# Fitting a minibinder to CarH

The binder covers a largely nonpolar patch on the bacterial transcriptional repressor CarH, where alanines and leucines from neighbouring helices lie beside an N-terminal stretch of chain.

Target sequence: MRRSPLYNGGSMSIGAVSALTGVEVHTLRYWEKEFSEFLKPKRTGGKQRRYSADDVTLILEIKRLLKQEMYSIAGARRVLAQSYRDSTSARTAA

Starting binder, 72 residues: SNGYEFAIWPFRDMKSGELFFFVELTREGEKPRYLKVFASKLESTVRRELSDLSEEVIEDAISLLREMKAAQ

A model of the two together, with the target as the first chain:
């Protein structure tokens, strides 16, 4: 019997990300702007947003900081910036 | 399987650390459907969430997810 299911470990559309994360599409667009130094989804030739698994992980972290930890946008940026510097220092220390 | 296609991504739940699969189920002319399927409750979750679909589609989803779980 022929099956059509495909494993696709590739990029996700904004709609799929919205469904996965529970974050509304308009909020995802807003966060893309507010956290542009970290959240940089790629564009297709038609300029549709494509999110990687890393982008999804970051979106979930932003959601946690803003919704559960009650950080301001500026506060969340500072937390993310510190996490990025710590991770980069650990990887590039040699 | 009745014109349905699956796209599946593995993730780790941030709180529990458990493996789950995010499933996008599409068919021409219909809006996409999405499921979050923990590996520990794979069959029961699929049967519950897709109970409106044919047994063939349900069993195809379970079989594919089991293959992906084994590959993790």
């Amino acid at each position: 019997m022929r099956r059509s299911p495909l494993y696709n470990g590739g990029s996700m559309s904004i709609g799929a990300v919205s469904a996965l994360t529970g974050v509304e599409v308009h909020t995802l667009r807003y966060w893309e702007k507010e956290f542009s130094e970290f959240l940089k989804p790629k564009r297709t030739g038609g300029k549709q947003r494509r999110y990687s698994a890393d982008d999804v992980t970051l979106i979930l972290e932003i959601k946690r900081l803003l919704k559960q930890e009650m950080y301001s946008i500026a506060g969340a940026r500072r937390v993310l910036a510190q996490s990025y510097r710590d991770s980069t220092s650990a990887r590039t220390a040699a | 399987s009745n014109g349905y296609e699956f796209a599946i991504w593995p993730f780790r739940d941030m709180k529990s650390g458990e493996l789950f699969f995010f499933v996008e189920l599409t068919r021409e002319g219909e809006k996409p459907r999405y499921l979050k399927v923990f590996a520990s409750k794979l069959e029961s979750t699929v049967r519950r969430e897709l109970s409106d679909l044919s047994e063939e589609v349900i069993e195809d989803a379970i079989s594919l997810l089991r293959e992906m779980k084994a590959a993790q």

Every structure and binding outcome here comes from computation rather than experiment.

At the start, the binder's first strand lays Phe6 against target Pro5, Trp9 against target Met12, and Phe11 against target Leu20 and Val56. On the next strands, binder Phe22 and Tyr34 cover target Ala16 and Ala19. Each mutant is made from the current lead, the best design so far, and compared with it. Mutated residues always belong to the binder.

## 1. Positions 5, 22 and 67

Glutamine in place of both Glu5 and Glu67, with asparagine in place of Phe22, greatly weakens the predicted association. No reliable pose emerges. Neither glutamate has a steady contact, whereas Phe22 covers target Met12, Ala16, Ala19 and Leu20, so a small polar amide probably serves that greasy patch poorly.

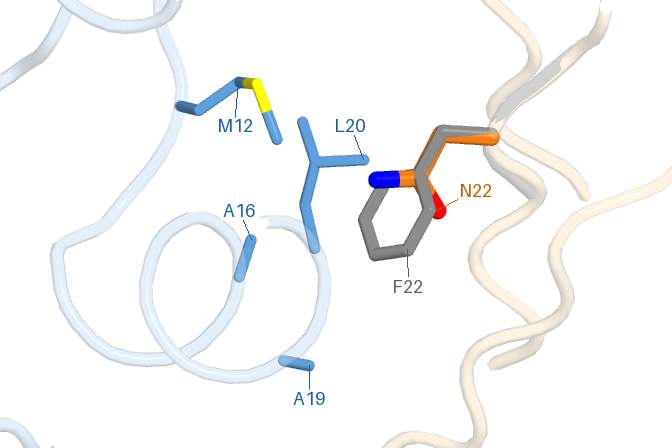
Asparagine (orange) in place of Phe22 (gray), overlaid on the earlier pose, with target Met12, Ala16, Ala19 and Leu20 (blue). In every panel, a dashed line is a polar contact in that particular model; a bond that most other predictions lack is treated as absent in the text.

## 2. Positions 6, 34 and 68

With aspartate in place of Phe6, valine in place of Tyr34 and isoleucine in place of Met68, the binder is expected to bind far less avidly. Its placement becomes uncertain. All three original residues touch the target (Met68, from the second helix, meets target Tyr7), so blame cannot be divided.

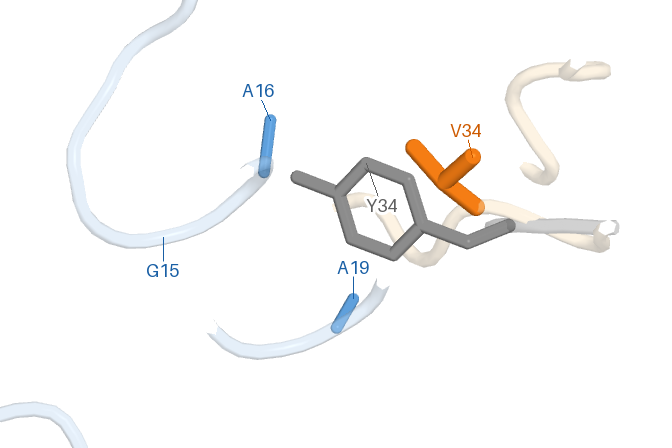
Valine in place of Tyr34, overlaid on the earlier pose, near target Ala16 and Ala19.

## 3. Positions 4 and 34

The mutant with phenylalanine in place of Tyr4 and glutamate in place of Tyr34 is predicted to bind much less tightly. It has no dependable pose. Tyr4 lacks steady contacts, so the likelier cause is exchanging a broad ring for a charge over the target's alanines.

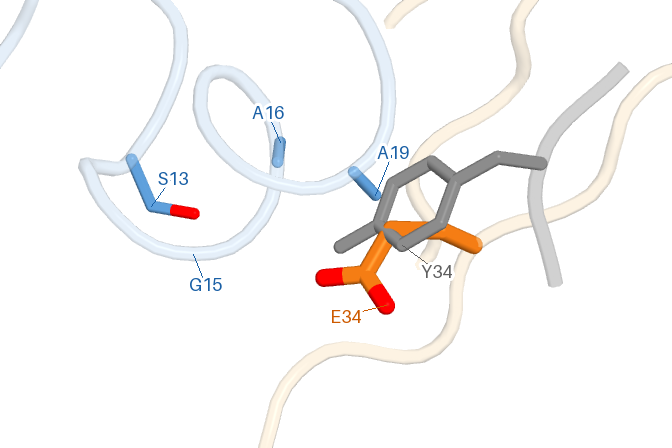
Glutamate in place of Tyr34, near target Ala16 and Ala19.

## 4. Positions 6, 9 and 64

Tyrosine in place of Phe6, with isoleucine in place of both Trp9 and Leu64, seems to matter little for predicted binding. The pose shifts, and Tyr6 pairs its backbone with target Asn8 instead of Leu6. Ile9 lacks tryptophan's hydrogen bond to the backbone of target Gly10 but reaches target Ala53. Gains and losses may cancel.

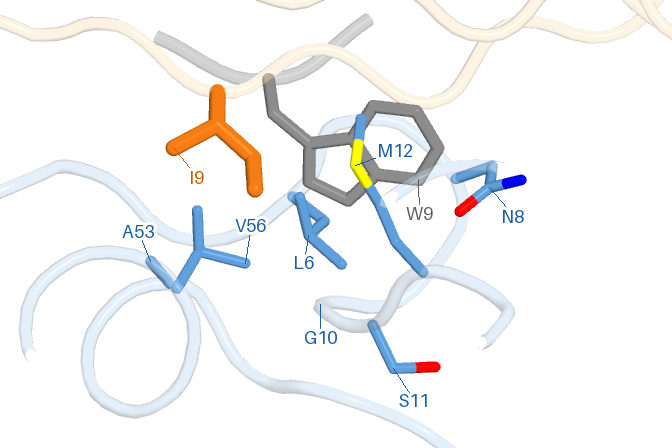
Isoleucine in place of Trp9, near target Gly10, Met12 and Ala53.

## 5. Positions 11 and 48

Leucine in place of Phe11 and glutamate in place of Arg48 bring a loss in modelled complex formation. No clear pose remains. Leucine offers target Leu20 and Val56 less surface, but the charge reversal on the first helix, though outside the interface, could also contribute.

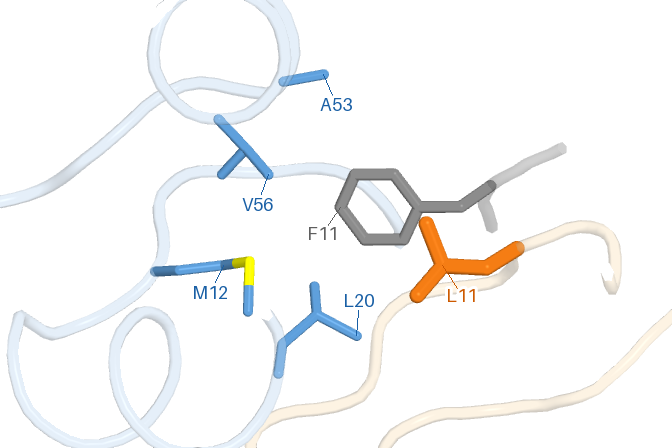
Leucine in place of Phe11, near target Leu20 and Val56.

## 6. Positions 24 and 64

For predicted binding, leucine in place of Glu24 with arginine in place of Leu64 is strongly detrimental. The binder finds no convincing pose. Both original residues only graze the target, so lost contacts explain little, although Arg64 might repel target Arg3.

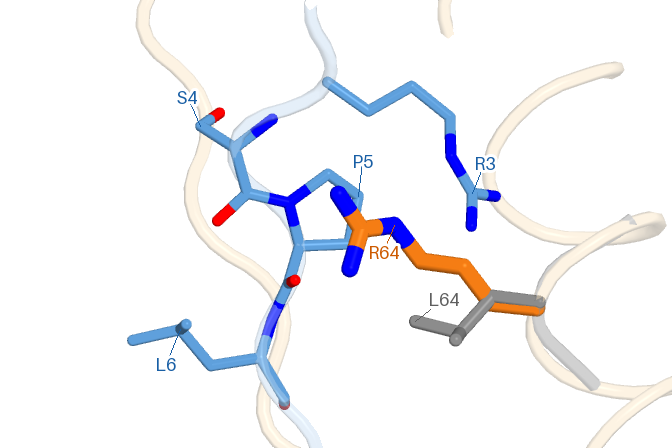
Arginine in place of Leu64, overlaid on the earlier pose, near target Arg3 and Pro5.

## 7. Positions 14, 15 and 66

Arginine in place of Met14, with glutamate in place of both Lys15 and Arg66, leaves the computed association about unchanged. Loop position 14 gives up packing against target Leu60 and brings a like charge near target Arg64, apparently at little net cost. Neither glutamate makes steady contact.

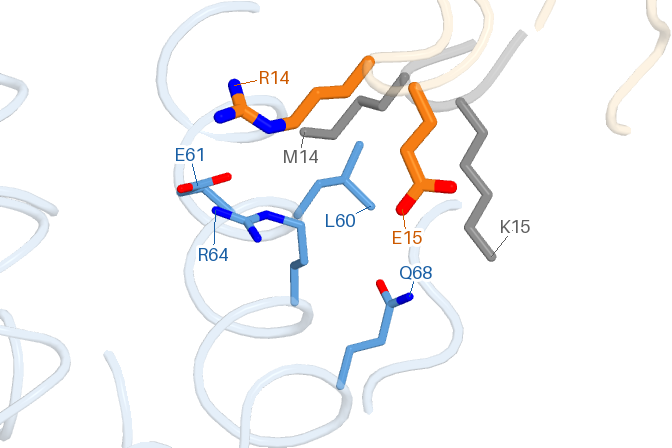
Arginine in place of Met14 and glutamate in place of Lys15, near target Leu60 and Arg64.

## 8. Positions 7, 11 and 22

With serine in place of Ala7, leucine in place of Phe11 and tryptophan in place of Phe22, the binder is expected to bind much as before. Leu11 only brushes the target. Trp22 keeps most of phenylalanine's packing and hydrogen-bonds to the backbone of target Ala16, perhaps compensating. The starting design is still the current lead.

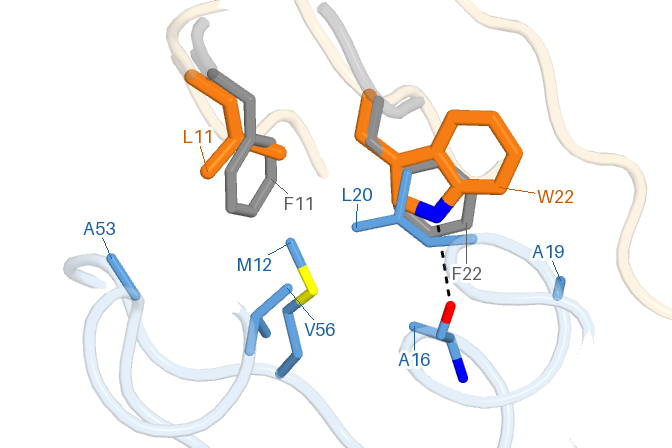
Tryptophan in place of Phe22 and leucine in place of Phe11, near target Met12, Ala16 and Leu20.

## 9. Positions 9 and 14

The mutant with leucine in place of Trp9 and arginine in place of Met14 is predicted to bind more tightly, and becomes the current lead. In a shifted pose, Leu9 nestles among target Gly10, Met12, Ser52 and Ala53, while binder Glu24 gains a hydrogen bond to target Ser13. Arg14 again sits near a like charge, so the compact leucine is the likelier contributor, though it is not tested alone.

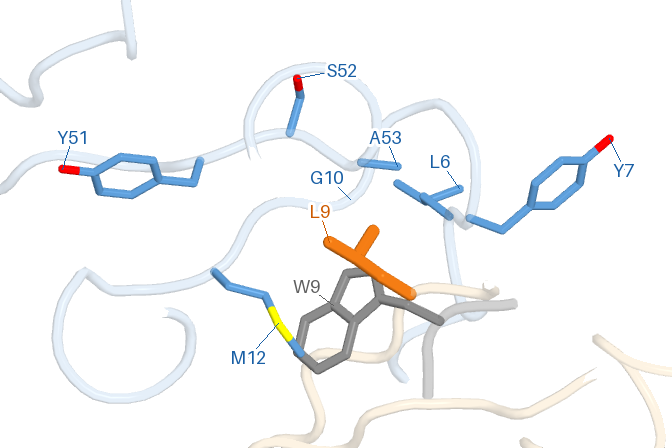
Leucine in place of Trp9, among target Gly10, Met12, Ser52 and Ala53.

## 10. Positions 6 and 11

Tyrosine in place of Phe6 and leucine in place of Phe11 seem to hurt predicted binding. Position 6, without steady contacts in the current lead, regains target Pro5 and backbone hydrogen bonds. However, position 11 loses target Leu20 and binder Phe22 loses target Ala19, which may outweigh those gains.

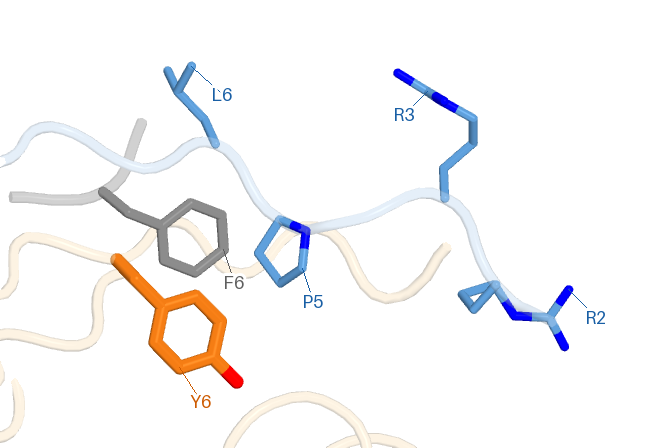
Tyrosine in place of Phe6, near target Pro5 and Leu6.

## 11. Positions 9, 10 and 71

Tryptophan in place of Leu9, arginine in place of Pro10 and glutamine in place of Ala71 reduce modelled complex formation. Arg10 reaches target Tyr7, but Trp9 keeps only target Met12, and the pose moves, breaking binder Glu24's hydrogen bond. This fits the idea that a bulky ring suits position 9 less well.

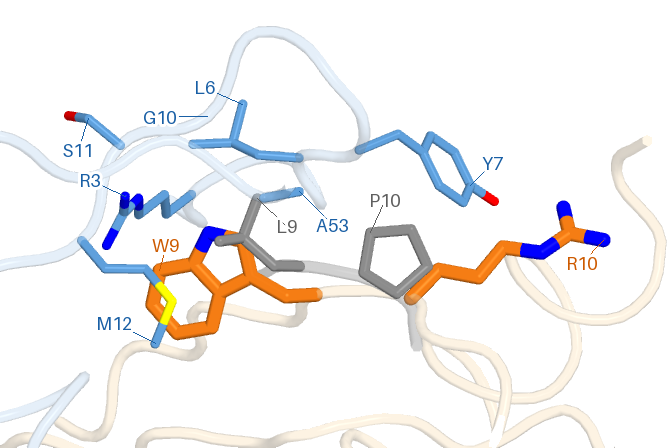
Tryptophan in place of Leu9 and arginine in place of Pro10, near target Tyr7 and Met12.

## 12. Positions 1 and 9

For predicted binding, aspartate in place of Ser1 with tyrosine in place of Leu9 is very damaging. No trustworthy pose results. Ser1 has no steady contact, so suspicion falls on the rigid, polar-tipped ring in leucine's niche.

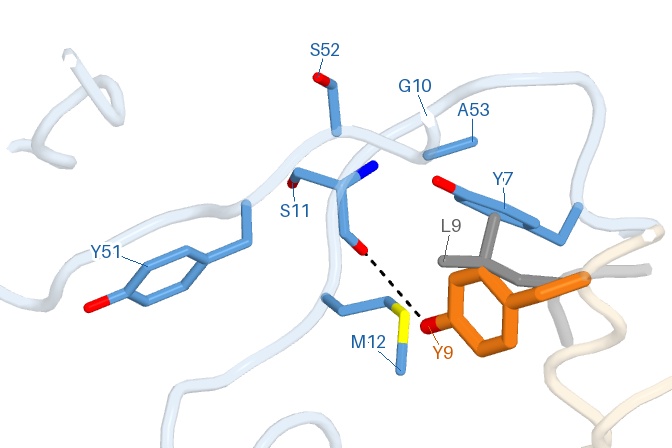
Tyrosine in place of Leu9, near target Met12, Ser52 and Ala53.

## 13. Positions 4, 6 and 71

Tryptophan in place of Tyr4, tyrosine in place of Phe6 and glutamate in place of Ala71 strengthen the computed association, and all three carry forward. Their own contacts hardly explain it, since only Tyr6 even skims the target. Elsewhere, binder Glu24 gains a salt bridge to target Arg50, and binder Phe22 trades target Ala16 and Ala19 for Val56.

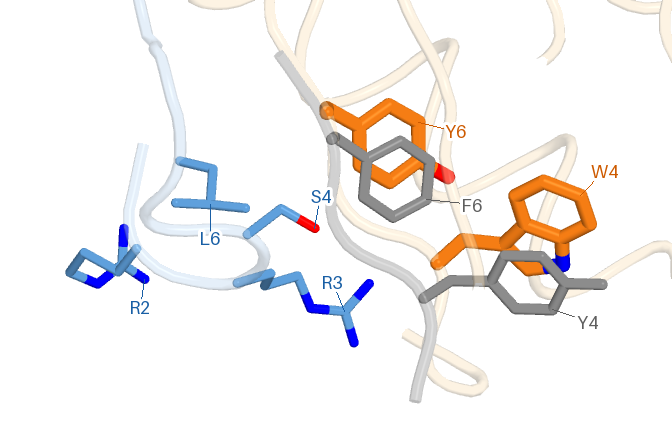
Tyrosine in place of Phe6 and tryptophan in place of Tyr4, near target Arg3 and Leu6.

## 14. Positions 7 and 24

With aspartate in place of Ala7 and phenylalanine in place of Glu24, the binder is expected to bind far less avidly. Phe24 rests on target Ala16 and Ala19 but cannot make glutamate's bonds to target Ser13 and Arg50. Asp7 takes over both partners as the pose shifts, possibly at the cost of burying its charge against target Met12. More polar bonds need not mean a better fit.

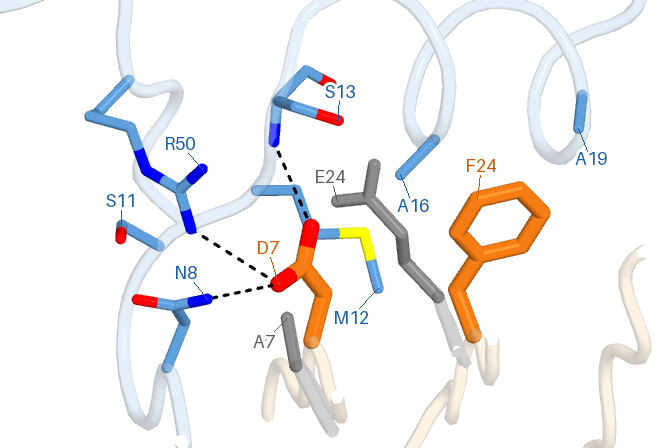
Aspartate in place of Ala7 and phenylalanine in place of Glu24, near target Met12, Ser13 and Arg50.

## 15. Positions 5 and 23

The mutant with asparagine in place of Glu5 and serine in place of Val23 is predicted to bind less tightly. Position 5 loosens its hold on target Leu6, and binder Phe22 slips from target Val56 back to the alanines. Valine favors strands more than serine does, so the sheet may also suffer.

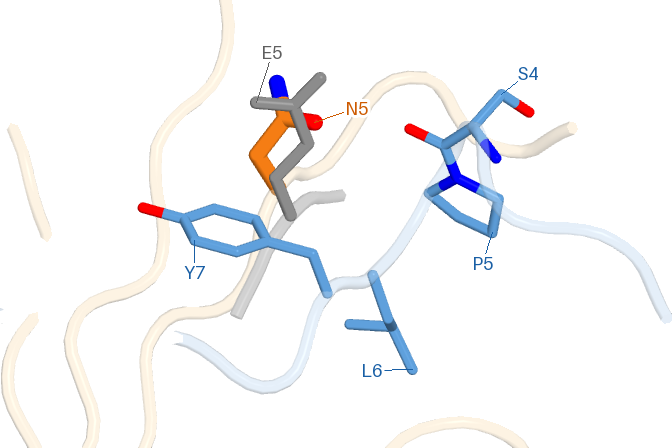
Asparagine in place of Glu5, near target Pro5 and Leu6.

## 16. Positions 7, 9 and 64

Tyrosine in place of Ala7, arginine in place of Leu9 and alanine in place of Leu64 seem to hurt predicted binding severely. The pose is left unresolved. Arg9 would bring a charge against target Met12 and Ala53, and Tyr7 may crowd the same methionine.

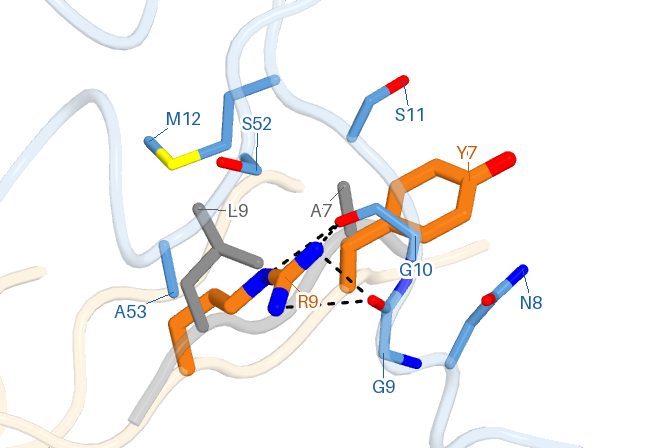
Arginine in place of Leu9 and tyrosine in place of Ala7, near target Met12 and Ala53.

## 17. Positions 22 and 36

Tryptophan in place of Phe22 and tyrosine in place of Lys36 bring a large loss in modelled complex formation. No credible pose appears. Both original residues meet target Leu20, the lysine only lightly. Mutant 8 tolerates Trp22, so the trouble may be Tyr36, the two rings together or the lead's altered pose.

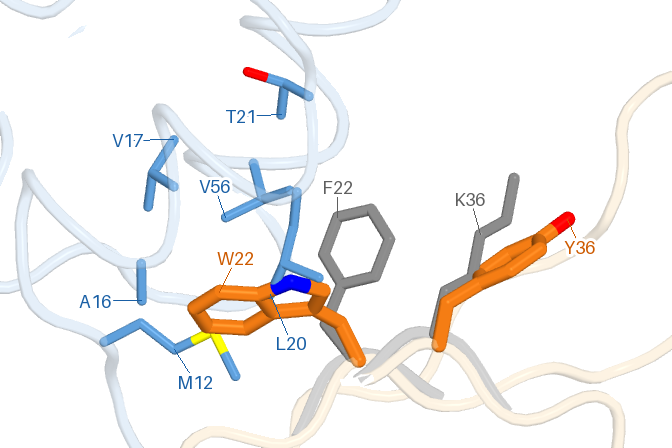
Tryptophan in place of Phe22, overlaid on the earlier pose, near target Met12, Leu20 and Val56.

## 18. Positions 11 and 22

For predicted binding, leucine in place of Phe11 with tyrosine in place of Phe22 is beneficial, and both enter the lead. Leu11 retains target Ala53 and Val56. Tyr22 leaves target Met12, keeps Leu20 and Val56, reaches Leu60 and hydrogen-bonds to the Leu20 backbone, while binder Glu24 loses target Ser13. Given Leu11's earlier showings, tyrosine probably drives the gain, although the two may cooperate.

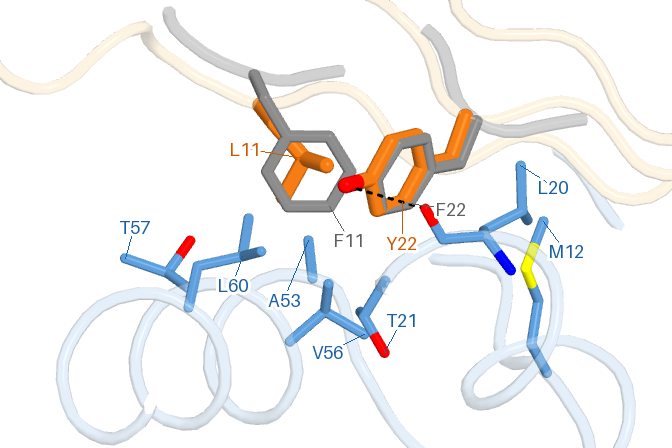
Tyrosine in place of Phe22 and leucine in place of Phe11, near target Leu20, Val56 and Leu60.

## What the target wants

Mutant 18 is the best design overall, with a confidently modelled interface and far better predicted binding than the start. It carries Trp4, Tyr6, Leu9, Leu11, Arg14, Tyr22 and Glu71.

Final binder: SNGWEYAILPLRDRKSGELFFYVELTREGEKPRYLKVFASKLESTVRRELSDLSEEVIEDAISLLREMKAEQ

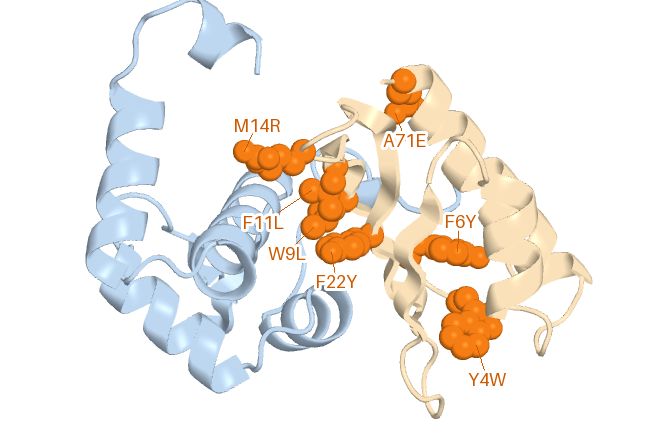
The final complex, with the target pale blue, the binder pale orange and changed side chains as orange spheres.

The predictions favor a nonpolar centre on the binder's strands. Position 9 suits leucine, lodged between target Met12 and Ala53, and position 11 needs a hydrophobic side chain against target Val56. Position 22 favors an aromatic ring over target Leu20, particularly tyrosine, whose hydroxyl can reach the backbone. Binder Tyr34 is best kept over target Ala16, Ala19 and Leu20.

At the rim, binder Tyr6, Ile8, Leu64 and Met68 gather around target Tyr7, and binder Arg14 forms a salt bridge with target Glu61 despite the nearby target Arg64.

Although the mutations come in groups, the predictions argue against rings or charge at position 9, bulk or charge at 7, a small polar residue at 22, and removing the ring at 34.